Q: A methionine on a helix, flanked by a leucine and an alanine, marks this site on the ferrous iron transporter FeoA-like domain-containing protein from Bacillota. The binder is a nanobody, numbered sequentially rather than by an antibody scheme.

The target sequence is: MNGERNLTELKVGDDATIARIDSADDKILKKLMALGVLPGMKVVLLQKFPSYVIKVGNTRIAADEAIARSIIVVKK

The starting nanobody is: QLQLVESGGGLVQAGGSMRLSCAASGSISGYGMGWHRQAPGKQRELVAAILDDVTVYDDSVKGRFTISRDNTKNTVYLQMNSLKVEDTAVYYCARIDIRRSALVYWGQGTQVTVSS

Co-folded model of the target and the binder:
Amino acid sequence: MNGERNLTELKVGDDATIARIDSADDKILKKLMALGVLPGMKVVLLQKFPSYVIKVGNTRIAADEAIARSIIVVKK
Amino acid sequence: QLQLVESGGGLVQAGGSMRLSCAASGSISGYGMGWHRQAPGKQRELVAAILDDVTVYDDSVKGRFTISRDNTKNTVYLQMNSLKVEDTAVYYCARIDIRRSALVYWGQGTQVTVSS
């Protein structure tokens, strides 16, 4: 079983399951939730440069490094 | 420990409306709440979620379904309008702690059947 990691620790093409959003900023948390970033959702890392791009459901989400560090996942 | 009990499901004709309720045995203030559904032979999928004033909906239900909450009654609702046969599923209520852990509390589910 793999331990928890944040998105910056994945390789492009990795898929994982979202465990939680580790942010004290309610605005970031609500923004991510509105985009479908919720515990239990599957996520695929599509890109790391120039910014992080992830796929959650049918939505592609661009994130800076700080946001990518806040998204905690469990790799398959 | 927290219990979630769904009610309000049943049989309804296509084009009809139905309101689901989810009663929690404890406080839901400060938590995300959501509705998921599982059709036969399919995986459980998100229908709608709410945290404070922010809501999110699956594309297949936008404009037809509305999630709401009453924190004083520890209750979450799903108003479903313009129902389609493809909305047929078991609907589950969930409390979501999206900040600290992956803990998600689920109810037992309520069947919604939409007939043509």
């Amino acid at each position: 079983m793999n331990g928890e990691r944040n998105l910056t620790e994945l390789k492009v093409g990795d898929d994982a399951t979202i465990a939680r959003i580790d942010s004290a900023d309610d605005k970031i948390l609500k923004k991510l939730m509105a985009l479908g970033v919720l515990p239990g959702m599957k996520v695929v890392l599509l890109q790391k440069f120039p910014s992080y791009v992830i796929k959650v459901g049918n939505t592609r989400i661009a994130a800076d490094e700080a946001i990518a560090r806040s998204i905690i996942v469990v790799k398959k | 420990q927290l219990q979630l009990v769904e009610s309000g499901g049943g049989l309804v004709q296509a084009g009809g409306s139905m309101r689901l309720s989810c009663a929690a045995s404890g406080s839901i203030s400060g938590y995300g709440m959501g509705w998921h559904r599982q059709a036969p032979g399919k995986q459980r999928e998100l229908v709608a979620a709410i945290l404070d004033d922010v809501t999110v909906y699956d594309d297949s239900v936008k404009g037809r379904f509305t999630i709401s909450r009453d924190n004083t009654k520890n209750t979450v609702y799903l108003q479903m309008n313009s129902l389609k046969v493809e909305d047929t599923a078991v609907y589950y209520c969930a409390r979501i702690d999206i900040r600290r852990s992956a803990l998600v509390y689920w109810g037992q589910g309520t069947q919604v059947t939409v007939s043509s």

How do they meet?

A: The binder's CDR2 lies against the target helix bearing Lys30, Met33 and Ala34, while CDR3 reaches target Ile21, Asp26, Leu29 and Pro39. All structures and binding changes here are predicted, not measured. Each mutant is compared with the parent, the best design so far.

Q: A colleague thinks methionine in place of binder Ile98 weakens binding. Does it?

A: No, predicted binding is much stronger, and this mutant becomes the parent. Met98, in CDR3, keeps the backbone hydrogen bond to target Ile21 and the packing against Leu29, Met33 and Pro39, and adds Leu38. Its longer, flexible side chain probably fits this hydrophobic patch better.

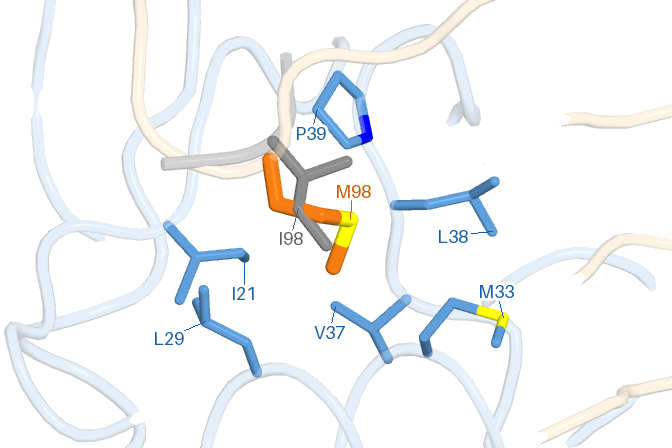
Methionine (orange) in place of binder Ile98 (gray), with target residues in blue, including Ile21, Leu29, Met33, Leu38 and Pro39. Each close-up shows one of several predicted models, with close polar atoms joined by dashes; the text goes by what most predictions agree on, which may be fewer bonds.

Q: With lysine in place of binder Asp52, is binding tightened or loosened?

A: Greatly loosened in the prediction, so aspartate stays. This CDR2 residue forms a salt bridge with target Lys30, whereas lysine finds no lasting contact. Binder Asp53 loses its own bridge to Lys30 too, suggesting that like charges push the loop away.

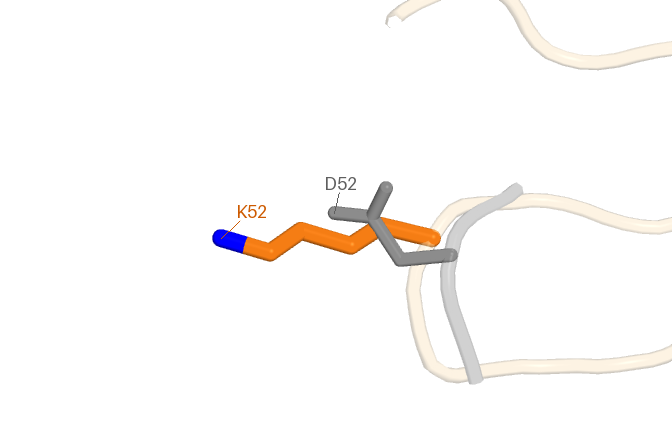
Lysine in place of binder Asp52, with the old binder laid onto the new pose.

Q: In short, what is the expected effect of serine in place of binder Arg100?

A: It is expected to enhance binding, and is carried forward. Either residue at this CDR3 position only grazes target Ala19 and Arg20, and binder Met98 and Val104 lose contact with target Pro39. The contacts do not explain the gain, though removing a positive charge near Arg20 may help.

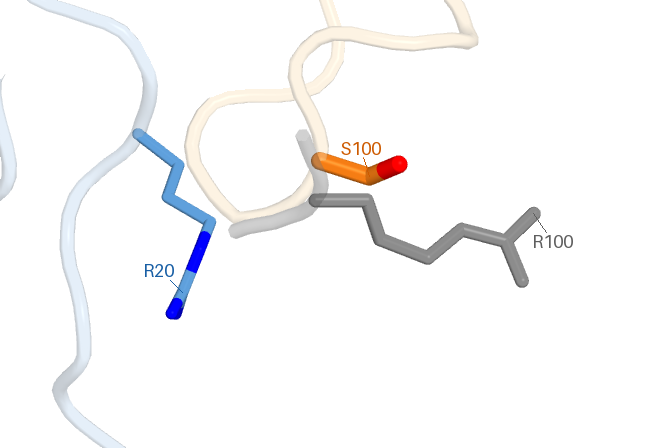
Serine in place of binder Arg100, with target Arg20.

Q: Is my colleague right that glycine in place of binder Arg99 binds more poorly?

A: Yes, far more poorly in the model, so the parent stands. Arg99, in CDR3, forms a salt bridge with target Asp26, hydrogen-bonds to the backbone of Ser23 and Ala24, and rests against Ala24 and Leu29. Glycine has no side chain for any of this and merely brushes target Arg20 and Ile21.

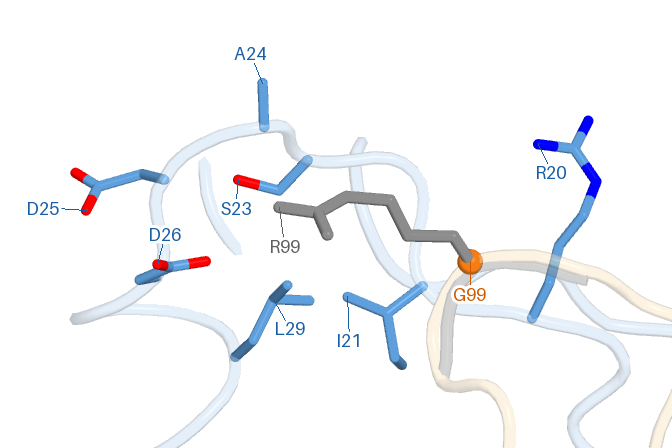
Glycine in place of binder Arg99, with target residues including Ser23, Ala24, Asp26 and Leu29.

Q: Does glutamine in place of binder Val54 tighten or loosen binding?

A: It loosens predicted binding and is dropped. Val54, in CDR2, sits against target Lys30, Met33 and Ala34. Glutamine keeps Lys30 and Ala34 but loses Met33, and its polar amide probably suits this helix face less than a compact nonpolar group.

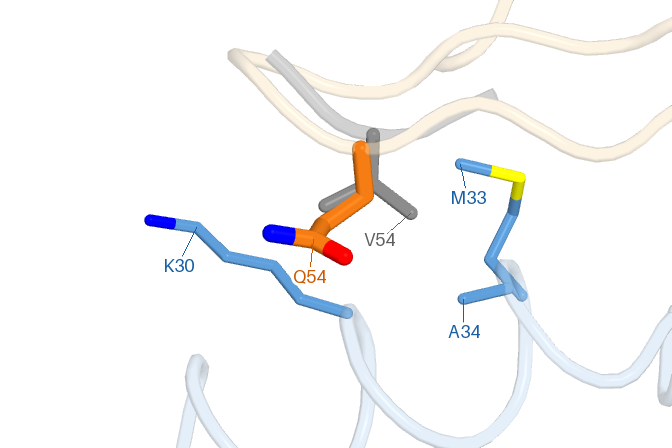
Glutamine in place of binder Val54, with target Lys30, Met33 and Ala34.

Q: What should I expect from alanine in place of binder Met98?

A: Greatly diminished predicted binding, so methionine stays. The mutant cannot be placed reliably on the target, so its contacts are unknown. Presumably a methyl group cannot cover target Leu29, Met33 and Leu38 as methionine does.

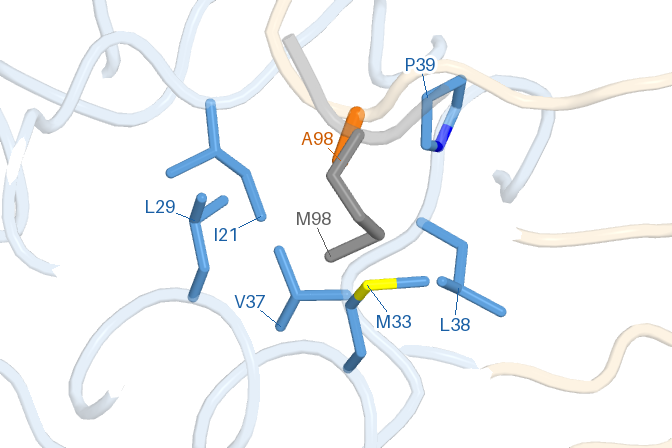
Alanine in place of binder Met98, with target residues including Ile21, Leu29, Met33 and Leu38.

Q: Is asparagine in place of binder Val54 weaker than the parent, as my colleague supposes?

A: Yes, it is computed to be much weaker, and valine remains. Asparagine only skims target Lys30 and Ala34 and leaves Met33, while binder Asp52 loses its packing against Lys30. As with glutamine, an amide seems a poor substitute for nonpolar contact, and the shorter one retains even less.

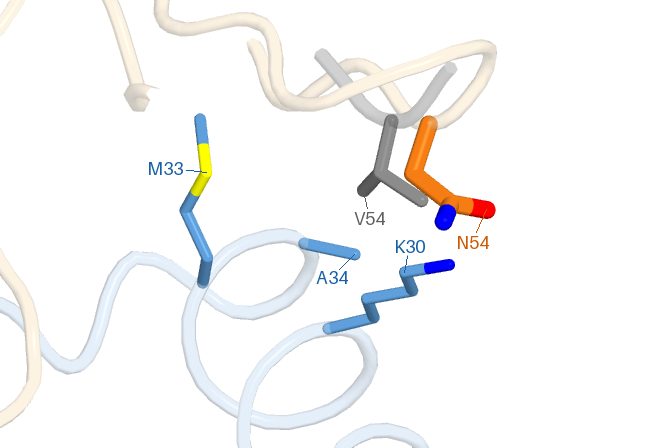
Asparagine in place of binder Val54, with target Lys30, Met33 and Ala34.

Q: With glycine in place of binder Ala102, is binding tighter or looser?

A: Tighter, by the prediction, making this the new parent. Alanine has no steady contact, while glycine lightly touches target Ala19, Arg20 and Pro39. Binder Met98 regains target Pro39 but loses its backbone hydrogen bond to Ile21. Glycine's small size or flexibility may let CDR3 settle differently.

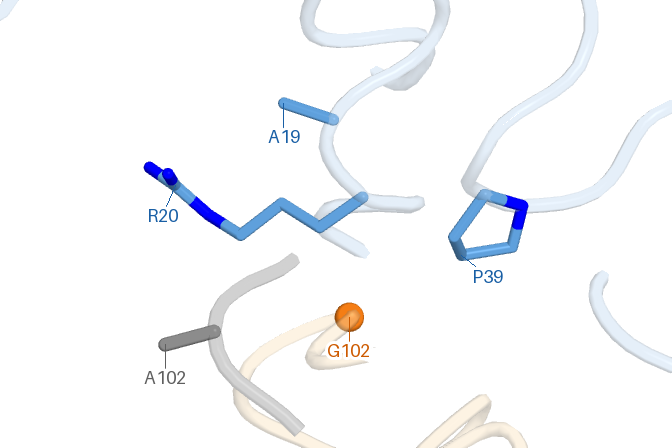
Glycine in place of binder Ala102, with the old binder laid onto the new pose beside target Ala19, Arg20 and Pro39.

Q: Briefly, what does leucine in place of binder Ile50 do?

A: It is expected to diminish binding, and is not kept. Both side chains at this CDR2 position hardly reach target Met33, so the contacts leave the result unexplained.

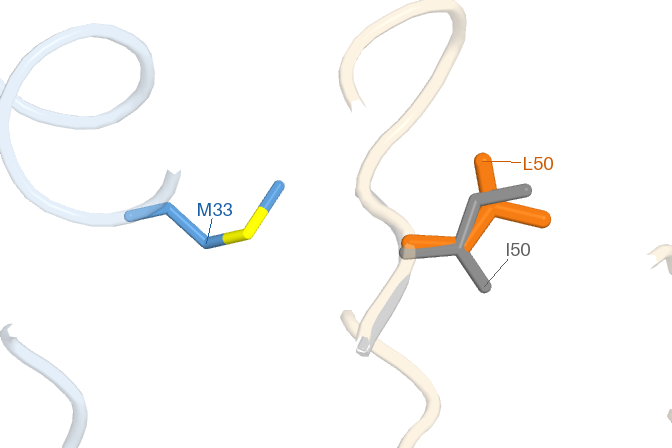
Leucine in place of binder Ile50, with target Met33.

Q: My colleague expects poorer binding with aspartate in place of binder Leu51. Do the predictions agree?

A: Yes, predicted binding is far poorer, and the parent is unchanged. Both residues press against target Met33 from CDR2, but aspartate brings a charge to that nonpolar side chain, probably at the cost of shedding water. Binder Asp52 and Val54 also lose their packing against target Lys30.

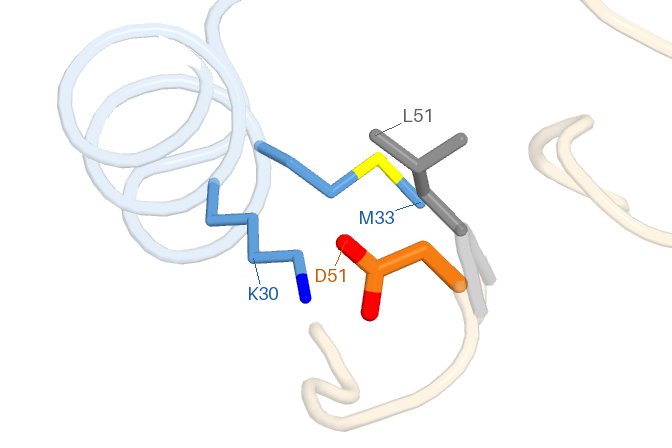
Aspartate in place of binder Leu51, with target Lys30 and Met33.

Q: Now that the parent carries Gly102, does alanine in place of binder Met98 tighten or loosen binding?

A: It loosens modelled binding, so methionine is again retained. Methionine lies against target Met33, Leu38 and Pro39, whereas alanine just grazes Ile21, Leu29 and Pro39. The patch is apparently left underfilled.

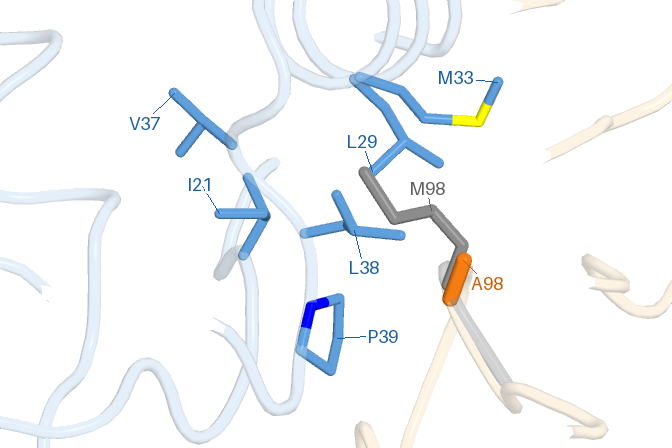
Alanine in place of binder Met98, with target residues including Leu29, Met33, Leu38 and Pro39.

Q: What is the expected effect of tyrosine in place of binder Val56?

A: It is expected to enhance binding, and joins the parent. From CDR2, valine reaches only target Ala34, while tyrosine extends to Leu35 and Gly36 at the helix end. Binder Leu46 also gains target Gly36 and Leu38, and binder Ala49 gains Met33. The broad ring plausibly helps by widening the packed surface.

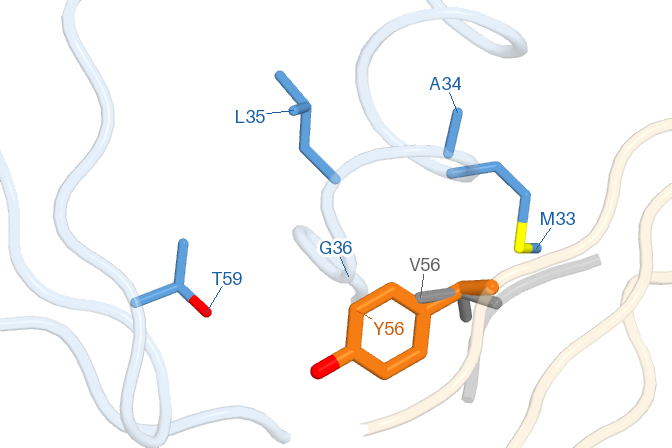
Tyrosine in place of binder Val56, with target Met33, Ala34, Leu35, Gly36 and Thr59.

Q: Does valine in place of binder Gly102 weaken binding, as my colleague believes?

A: Yes, it is predicted to, so glycine stays. Valine gives up the light touches on target Ala19, Arg20 and Pro39, and binder Ile96 loses Pro39 as well. Binder Met98 recovers its hydrogen bond to target Ile21, but that seems insufficient. As with alanine, a side chain here may hinder the loop's fit.

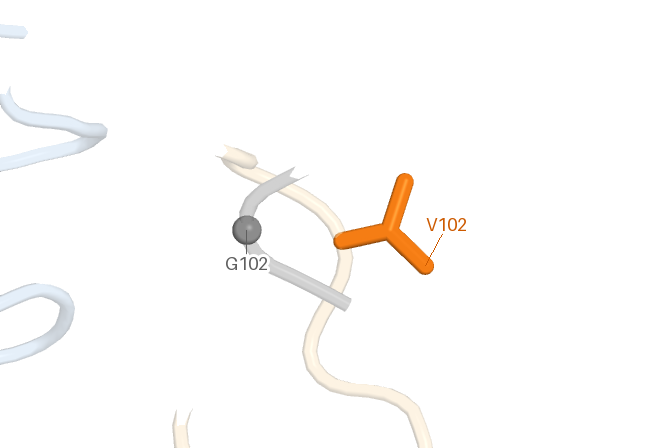
Valine in place of binder Gly102, with the old binder laid onto the new pose.

Q: Is binding tightened or loosened by methionine in place of binder Arg99?

A: Greatly loosened, as computed, and arginine remains. Methionine keeps contact with target Leu29 and adds Ala24, but cannot form the salt bridge to Asp26. Together with the glycine mutant, this suggests that the position needs arginine's charged, hydrogen-bonding tip and that length alone is not enough.

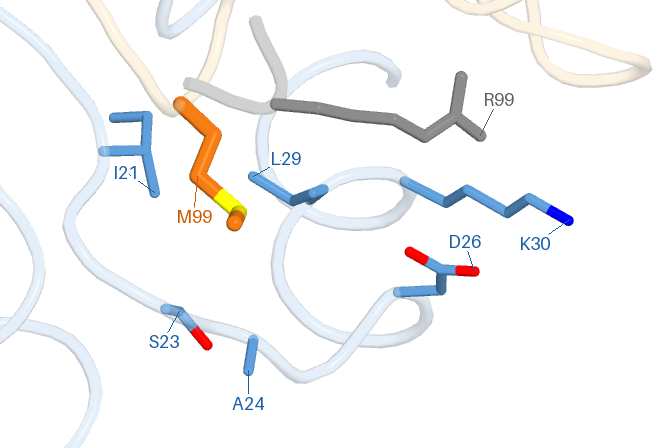
Methionine in place of binder Arg99, with target residues including Ala24, Asp26, Leu29 and Lys30.

Q: What is the short answer for alanine in place of binder Ile50?

A: It is expected to have little effect, so the parent stands. Alanine, like isoleucine, makes only a glancing contact with target Met33. Bulk seems unnecessary here, and leucine's poorer result may reflect its particular shape.

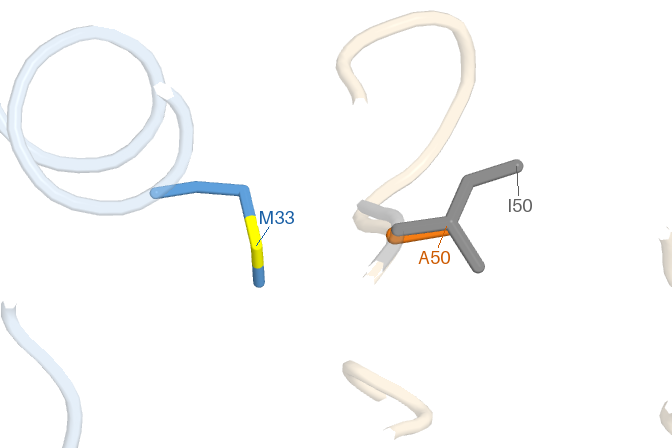
Alanine in place of binder Ile50, with target Met33.

Q: My colleague ranks tryptophan in place of binder Tyr56 below the parent. Is that so?

A: Yes, predicted binding is weaker, and tyrosine is kept. Tryptophan holds target Ala34, Leu35 and Gly36 and adds Met41. However, binder Leu46, Ala49 and Met98 lose target Gly36, Met33 and Ile21, respectively. The larger ring may gain its contact at the expense of packing elsewhere.

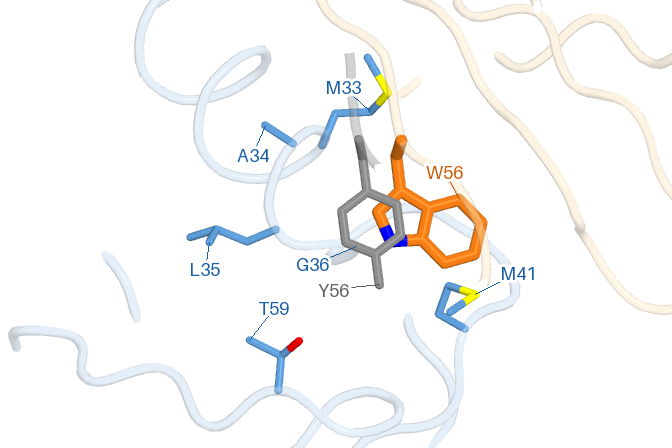
Tryptophan in place of binder Tyr56, with target residues including Ala34, Leu35, Gly36 and Met41.

Q: With histidine in place of binder Gly102, is binding tighter or looser?

A: Looser in the model, so the parent keeps glycine. Where glycine brushes target Ala19, Arg20 and Pro39, histidine holds on to nothing. Binder Met98 regains its backbone hydrogen bond to target Ile21 but stops packing against Ile21 and Pro39. Once more, a side chain here seems to shift how CDR3 sits.

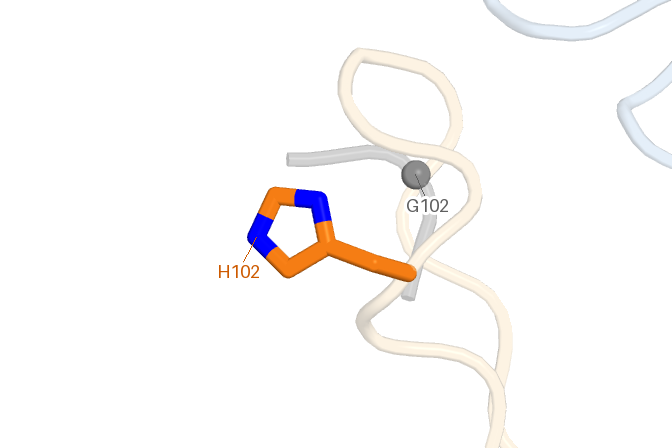
Histidine in place of binder Gly102, with the old binder laid onto the new pose.

Q: What effect is expected from valine in place of binder Leu51?

A: It is expected to diminish binding sharply, so leucine stays. Valine still meets target Met33, but binder Ala49 no longer does, and binder Leu46 and Met98 lose target Gly36 and Ile21, respectively. Since both valine and aspartate fare badly, leucine's reach and shape probably matter alongside its nonpolar character.

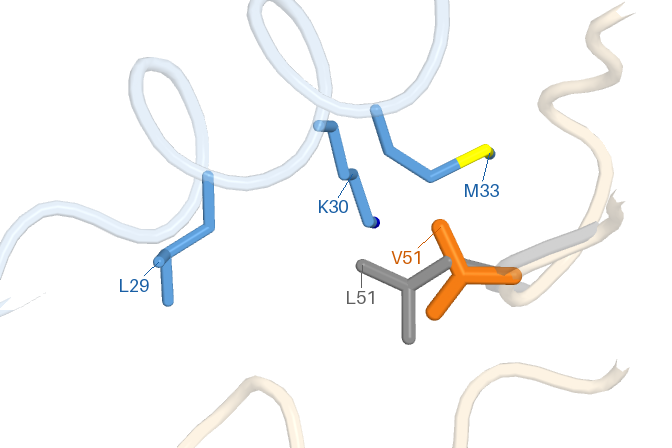
Valine in place of binder Leu51, with target Leu29, Lys30 and Met33.

Q: Which design is best overall?

A: The one carrying Met98, Ser100, Gly102 and Tyr56, which has a confidently modelled interface and is predicted to bind far better than the start.

Its sequence is: QLQLVESGGGLVQAGGSMRLSCAASGSISGYGMGWHRQAPGKQRELVAAILDDVTYYDDSVKGRFTISRDNTKNTVYLQMNSLKVEDTAVYYCARIDMRSSGLVYWGQGTQVTVSS

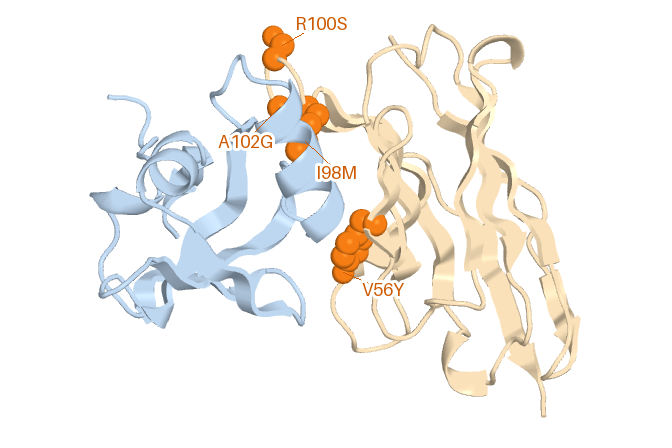
The whole final complex, with the target pale blue, the binder pale orange and the side chains that differ from the start as orange spheres.

Q: What does this target want from a binder?

A: The predictions favor well-fitted nonpolar side chains around target Met33. Binder Met98 spans the target patch from Leu29 to Pro39, binder Leu51 rests on target Met33, compact binder Val54 meets target Lys30 and Ala34, and binder Tyr56 covers the helix end. Beside them, binder Asp52 and Arg99 supply opposite charges for target Lys30 and Asp26. At the edge of the interface, serine is preferred to arginine at binder position 100, and glycine to every alternative tried at 102.

In the binder, the predictions argue against reversing the charge at 52 or removing it at 99, placing polar groups at 51 or 54, shortening 51 or 98, and enlarging 56 to tryptophan.